# Reshaping a minibinder against EthR

A phenylalanine near the N-terminus of the target, the actinomycete transcriptional regulator EthR, meets helices 3 and 4 of a 79-residue minibinder. The site is mostly helical, mixing nonpolar patches with charged side chains. Nothing here was measured: every structure and outcome is a computed prediction.

Target sequence: MLETRAFTDIGINDVARRAGLSRPSFYFYFPSKAAAVAALLGDMYQNVLRTAPWFDQHSGDPLTQLRSGIEHTATMWRARPRLMAAMLDAVHDDADVKSTWDDWLAEFEVRTAARVRADQAAGAARTDIDVEAMARVLVGVIFHAMEDDVRDLQAGRPPRPQLVTTVYDVWRHSLYQ

Starting binder: MSFFYLIFNTMSKEFWAAYDEIEDEIEKMDPNSPDDQKKLLRLLDKLGDHVPDDPVSKYIYVFLAVILFMQFERKARRS

A model of the two together, with the target as the first chain:
């Protein structure tokens, strides 16, 4: 472990030098392996929250938008499953990466609850639920399912053909029945 | 736009084929072997041959190399 970590630190410097990046410039953006992963996770989640139609309360059918968002997420994680698995490994192994991940999960929960409340006001969503608790559970469901899918692919198993439908049905029946 | 989306949309098919090959090789490697350590460096250098000569592509290359090194390092912990 210690010898391997020293090698990887030297190797990262060699790759940066090969790319023509100055050492101070690289370390300004990526002071550690953990910081690099945390920055990417933050960028990924910010982009989803900013651009996914389901989080935009101005228009659109919530069920169509929900399914589309789940499908997009699965497609994206399935495009590079070993890369996603490596980032999730960092979440499990590094307290600072985990803290960043947990902060973004909490932001997803807040934004999920906000969309649900807007849909309740519009008469589309159930009103007999604890919205914050449901949002926490549902966000947990989607990320657990996506990680399991990625881990199966990492292990050489085929993708589950009903992943998107299954996650969508859990969310739909929980929020819009 | 988002750096995450640039990763998926900037590099060539040839880059990703080479990247995938490195992931396959890491699974066969011993992280404590000096010979395998040298082999990983050679593979990452060859991966660099597929990187366009612009700043964004260079940062993506270094970032993806970081991810590959983390996979290599983690393999030592699993064994």
């Amino acid at each position: 472990m210690l010898e391997t970590r020293a090698f990887t630190d030297i190797g990262i410097n060699d790759v940066a030098r090969r790319a023509g990046l100055s050492r101070p410039s690289f370390y300004f953006y990526f002071p550690s392996k953990a910081a690099a992963v945390a920055a990417l996770l933050g960028d990924m989640y910010q982009n989803v929250l900013r651009t996914a139609p389901w989080f935009d309360q101005h228009s659109g059918d919530p069920l169509t938008q929900l399914r589309s968002g789940i499908e997009h997420t699965a497609t994206m994680w399935r495009a590079r499953p070993r890369l996603m698995a490596a980032m999730l490994d960092a979440v499990h192994d590094d307290a600072d990466v985990k803290s960043t991940w947990d902060d973004w999960l909490a932001e997803f929960e807040v934004r999920t609850a906000a969309r649900v409340r807007a849909d309740q006001a519009a008469g589309a969503a159930r009103t007999d639920i604890d919205v914050e608790a449901m949002a926490r559970v549902l966000v947990g469901v989607i990320f657990h399912a996506m990680e399991d899918d990625v881990r199966d692919l990492q292990a050489g198993r085929p993708p589950r053909p009903q992943l998107v439908t299954t996650v969508y049905d859990v969310w739909r029946h929980s929020l819009y029945q | 736009m988002s750096f995450f989306y640039l990763i998926f949309n900037t590099m060539s098919k040839e880059f990703w084929a080479a990247y995938d090959e490195i992931e396959d090789e890491i699974e066969k490697m011993d992280p404590n072997s000096p010979d395998d350590q040298k082999k990983l460096l050679r593979l990452l250098d060859k991966l660099g041959d597929h990187v366009p000569d612009d700043p964004v592509s260079k940062y993506i290359y270094v970032f993806l190399a970081v991810i590959l090194f983390m996979q290599f390092e983690r393999k030592a912990r699993r064994s």

Each trial makes several replacements in the incumbent, the best binder so far, and they carry forward only if the result beats it. Because they arrive together, explanations are inferences.

## Trial 1: Y5L, L64I, F69V

Do Y5L, L64I and F69V compromise predicted binding? They don't; they strengthen it, and all three carry forward. In helix 1, L5 keeps target M76 but loses the tyrosine's hydrogen bond to target H72. In helix 4, I64 still touches target L83, while V69 leaves the patch around target F7 for I10 and K33. The binder shifts, bringing its W16 and Y19 against target L83, which may offset the losses.

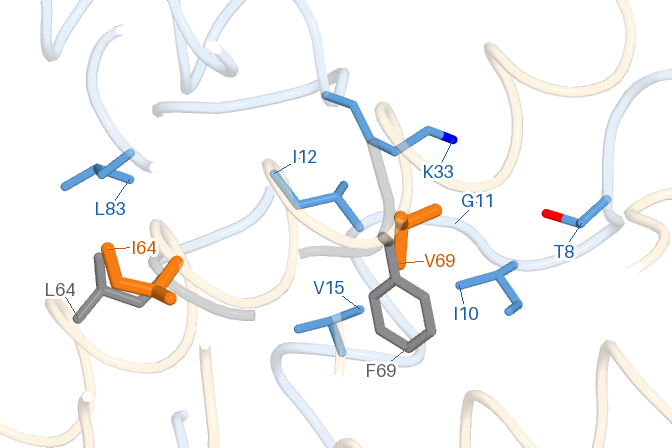
F69V and L64I, with old side chains gray, new ones orange, and target residues including I10, K33 and L83 blue. These views use one predicted model apiece and draw its polar contacts as dashes; only those that persist from model to model count as bonds in the text.

## Trial 2: D45F, Y59I, F63R, V69F

What consequence do D45F, Y59I, F63R and V69F have? Predicted binding becomes stronger, making this the incumbent. In helix 3, F45 trades a salt bridge with target R18 for packing against target D14, V15 and R18. I59 meets target Y29, and R63 keeps the phenylalanine's partners while adding target A39. The restored F69 covers target F7, T8, G11, I12 and V15. Broader nonpolar burial plausibly helps.

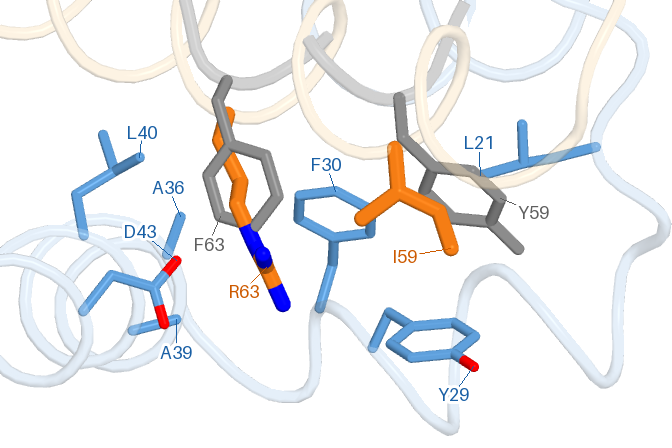
F63R and Y59I with target Y29, F30, A36 and L40.

## Trial 3: D20T, R63D, E73G

Are D20T, R63D and E73G an upgrade over the incumbent? No, they are a large predicted downgrade. T20 only grazes target R82. D63 hydrogen-bonds to target Y29 but abandons target F30 and L40. Glycine, lacking a side chain, forfeits E73's salt bridge to target K33 and hydrogen bond to target T8.

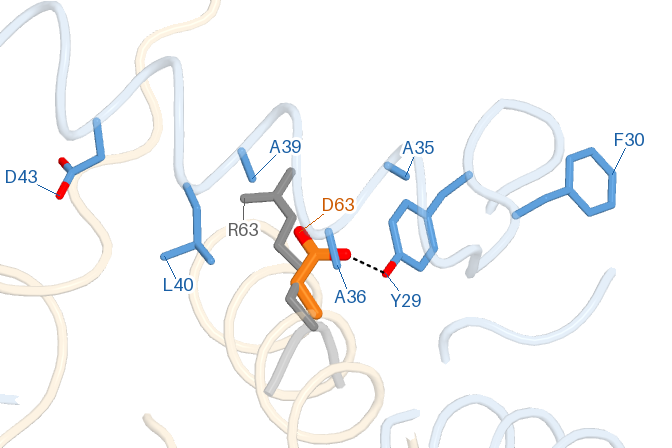
R63D with target Y29, F30, A36 and L40.

## Trial 4: E23T, F45W, Y61M, E73W

Do E23T, F45W, Y61M and E73W improve predicted binding? No, they make it much worse. Removing the glutamates breaks salt bridges to target R82 and K33. W45 and M61 both touch target R18 but leave target V15, so charge pairing and nonpolar packing appear to suffer together.

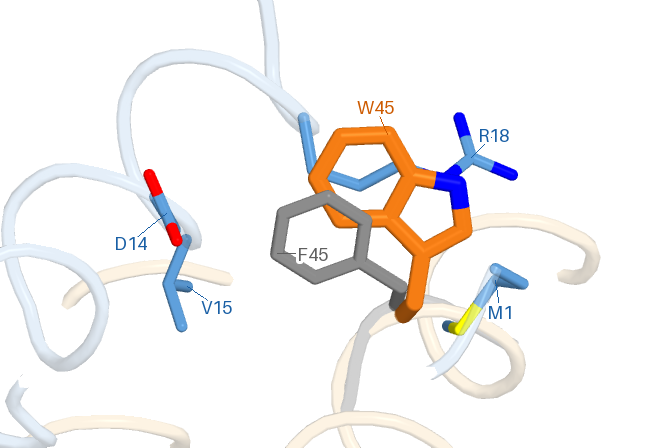
F45W with target D14, V15 and R18.

## Trial 5: E23K, Q37I, D49E, R77Y

Is binding lost with E23K, Q37I, D49E and R77Y? Yes, it is predicted to decline steeply. The binder cannot be placed reliably, so its new contacts are unknown. Previously, E23, D49 and R77 paired with target R82, R18 and D93 respectively; a lysine facing R82 could be repelled.

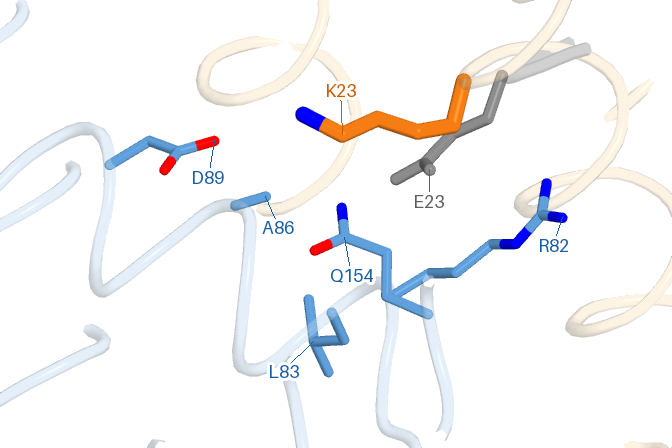
E23K with target R82 and L83.

## Trial 6: F8L, A65E, I67V, F69Y

Do F8L, A65E, I67V and F69Y compromise modelled binding? Yes, severely. The binder shifts, Y69 leaves the patch around target F7, and the shorter V67 loses target V37 and L40. E65 finds a salt bridge with target R23, but added polarity may suit the surface around target V15 poorly.

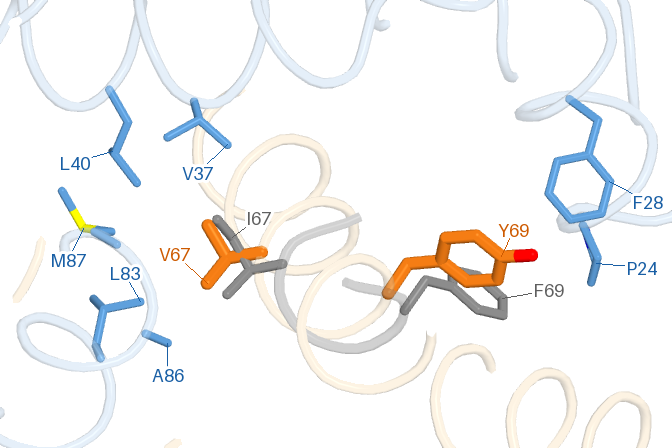
I67V and F69Y with target V37, L40, A86 and M87.

## Trial 7: F4L, L5M, V62M, M70R

What do F4L, L5M, V62M and M70R do to predicted binding? It becomes far weaker. M62 reaches more of the target, and R70 exchanges packing on target K33 and V37 for a salt bridge to D94. However, binder positions 4 and 5 no longer hold the surface around target M76, suggesting that helix 1 loses its anchor.

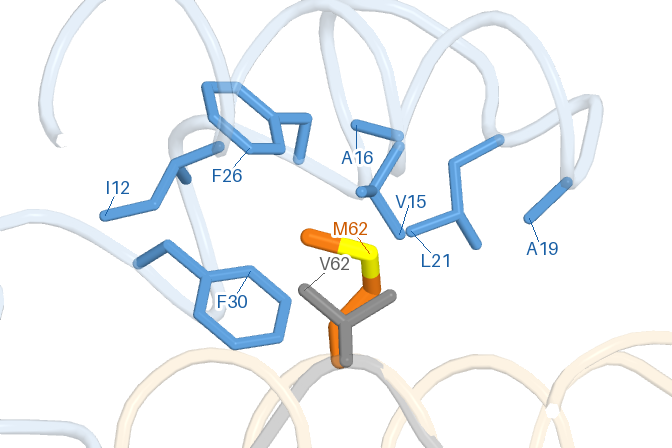
V62M with target I12, V15, A16, L21 and F30.

## Trial 8: S2G, F45D, R63F, M70Y

Are S2G, F45D, R63F and M70Y an upgrade? No, the computed result is a major downgrade. G2 drops a hydrogen bond to target N47. D45 regains its salt bridge but uncovers target V15, while F63 keeps the arginine's partners. Y70 adds hydrogen bonds to target D94 and the A34 backbone. These mixed changes do not readily explain so large a fall.

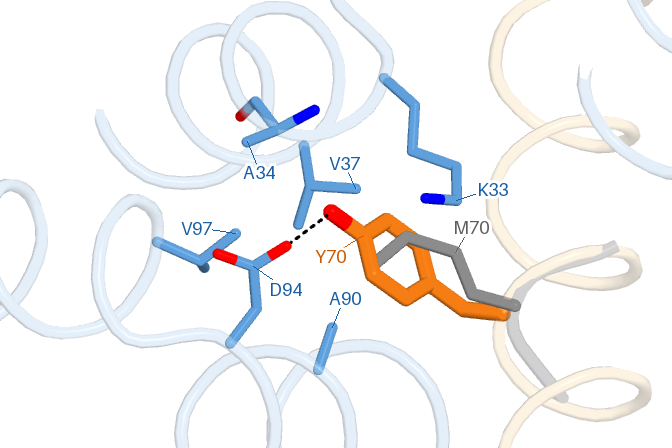
M70Y with target K33, A34, V37 and D94.

## Trial 9: I7V, E23R, A65E

Do I7V, E23R and A65E improve binding? No, it is predicted to be far worse, and no dependable arrangement emerges. I7 and A65 had only marginal contacts. Reversing the charge opposite target R82, or placing an acid beside target V15, could be responsible.

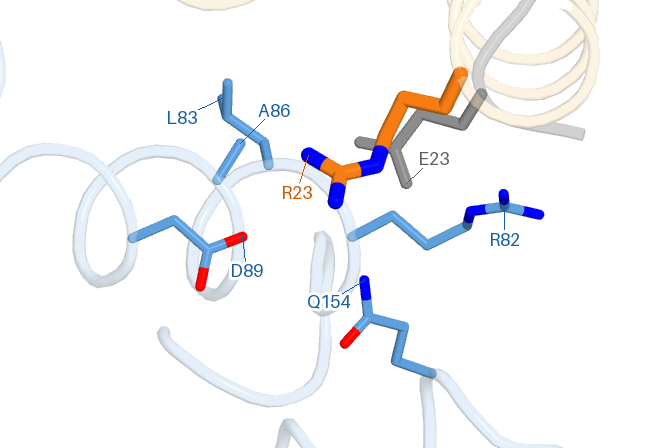
E23R with target R82 and L83.

## Trial 10: K58L, I67V, R74Y

Is predicted binding lost with K58L, I67V and R74Y? Yes, it declines sharply. L58 lets go of target L21, and V67 again falls short of target V37 and L40. Neutral Y74 touches target D93 but cannot reproduce the arginine's salt bridges to target D89 and D93.

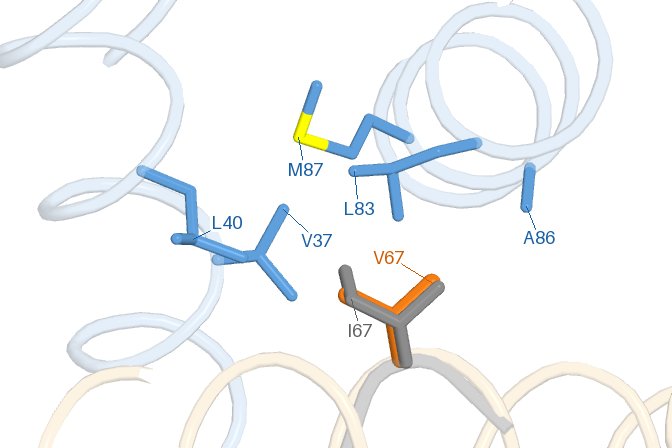
I67V with target V37, L40, A86 and M87.

## Trial 11: Y19D, V62K, Q71A

Do Y19D, V62K and Q71A compromise expected binding? Yes, greatly, and the binder's placement becomes uncertain. Y19 had rested on target R82 and L83, V62 on target A16 and F30, and Q71 had hydrogen-bonded to target D89. Burying new charges against nonpolar partners is probably costly.

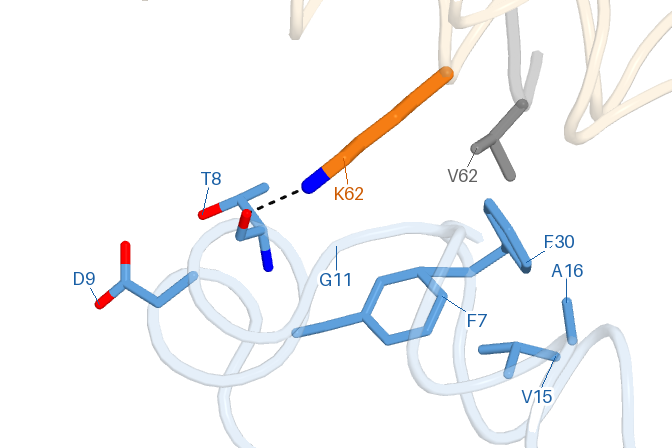
V62K with target V15, A16 and F30.

## Trial 12: L5N, R63I, E73Q

What consequence do L5N, R63I and E73Q have? Modelled binding becomes weaker. Polar N5 leaves target M76, and I63 keeps target F30, A36 and L40 but misses A39. Q73, though similar to glutamate in shape, loses both the salt bridge to target K33 and the hydrogen bond to target T8.

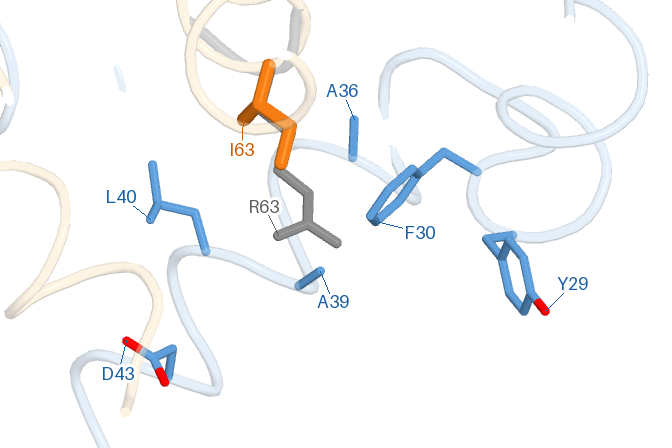
R63I with target F30, A36, A39 and L40.

## Trial 13: F4Y, Q37Y, L41F, Q71E

Are F4Y, Q37Y, L41F and Q71E an upgrade over the incumbent? No, they are a steep predicted downgrade. The binder shifts, Y4 retains only target M76, and Y37 loses target F7. F41 exchanges target D14 for I12. E71 loses the hydrogen bond to target D89, perhaps because the acids repel.

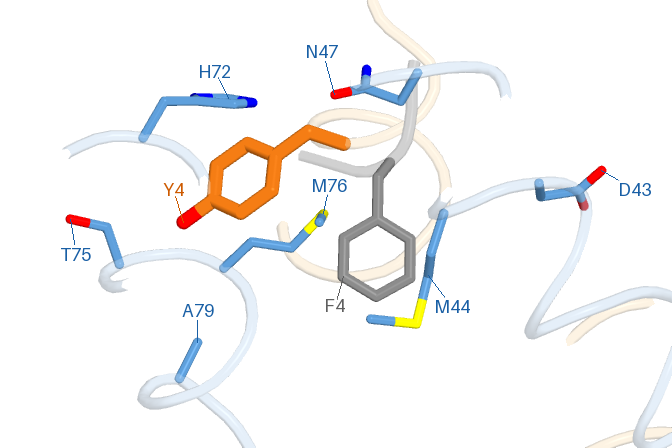
F4Y with target M44, N47 and M76.

## Trial 14: F8Y, Y61W, I64V, A76T

Do F8Y, Y61W, I64V and A76T improve predicted binding? No, they are roughly neutral, so the incumbent stays. Y8 adds a hydrogen bond to the backbone of target M76. W61 reaches target R18, while binder D49 loses its salt bridge there. Position 64 still lacks a stable contact, and T76 keeps target T4. Gains and losses may cancel.

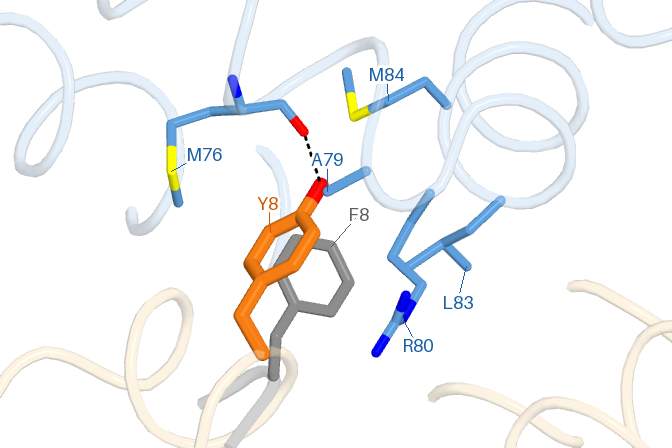
F8Y with target M76, A79 and R80.

## Trial 15: I7Y, F8Q, R63I

Is binding lost with I7Y, F8Q and R63I? Yes, it is expected to decline. Y7 gains packing around target M76 and a hydrogen bond to target N47, but Q8 leaves target R80. I63 again misses target A39, and binder V62 and V66 lose target F30, suggesting that helix 4 sits less snugly.

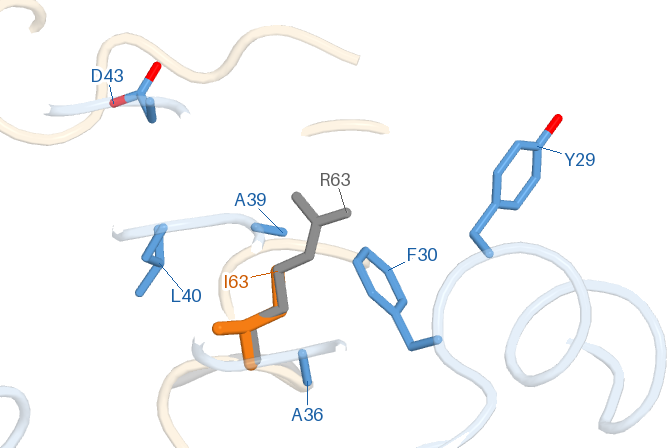
R63I with target Y29, F30, A39 and L40.

## Trial 16: G48S, V62I, R63P, F69W

Do G48S, V62I, R63P and F69W compromise computed binding? Yes, badly. S48 remains peripheral and I62 adds target L21 and F26, but W69 has no lasting hold on the target. Tryptophan may be too bulky for the patch at target G11, and proline may distort helix 4.

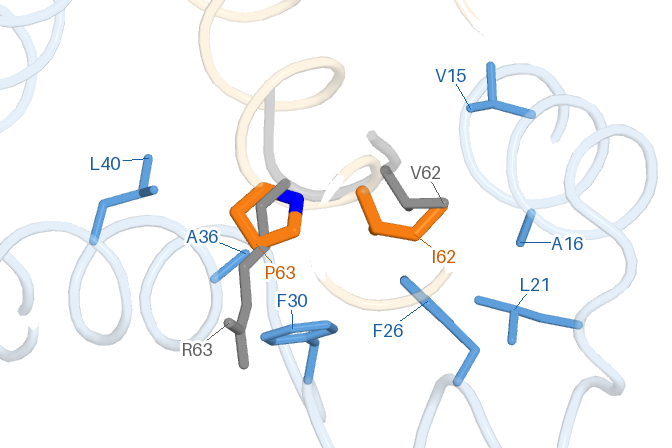
V62I and R63P with target L21, F26, F30 and L40.

## Trial 17: L41I, D49Y, R74F

What effect do L41I, D49Y and R74F have on predicted binding? It becomes much weaker. I41 loses target D14, Y49 gives up the salt bridge to target R18, and F74 those to target D89 and D93. Aromatic rings seem poor substitutes for these charges.

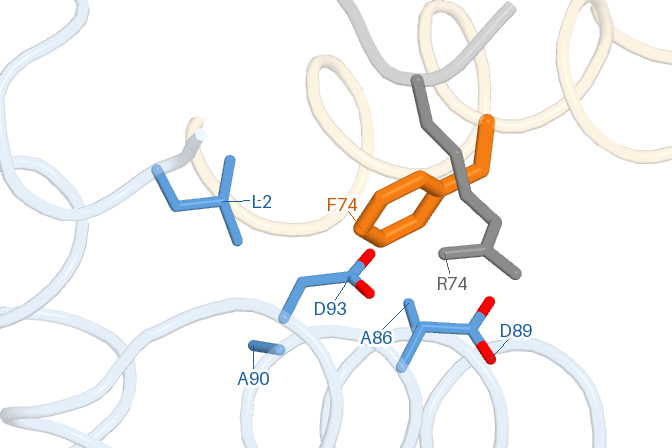
R74F with target A86, D89 and D93.

## What EthR wants from a binder

The best design comes from trial 2 and is predicted to bind far better than the start. It carries Y5L, D45F, Y59I, F63R and L64I, with F69 restored.

Final binder: MSFFLLIFNTMSKEFWAAYDEIEDEIEKMDPNSPDDQKKLLRLLFKLGDHVPDDPVSKIIYVRIAVILFMQFERKARRS

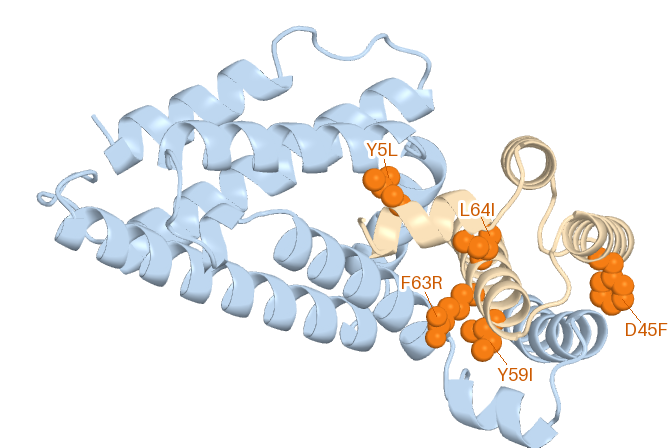
The final complex, with the target pale blue, the binder pale orange, and side chains that differ from the start as orange spheres.

The predictions favor a nonpolar core along binder helix 4: V62 against target F30, I67 reaching target V37 and L40, and F69 beside target F7, although valine at 69 also appears in an improved design. Binder R63 packs across target F30, A36, A39 and L40. On the flanks, they favor binder F45 over target V15, and binder F4 and L5 on target M76.

Around this core, they favor complementary charges: binder acids at 23, 49 and 73 facing target R82, R18 and K33, and binder arginines at 74 and 77 facing the target's D89 and D93 patch.

They disfavor designs that remove those pairs, put charges at binder 62 or 65, shorten I67, or enlarge F69. No replacement is tested alone, so these are patterns across combinations, in which new contacts often fail to make up for established ones.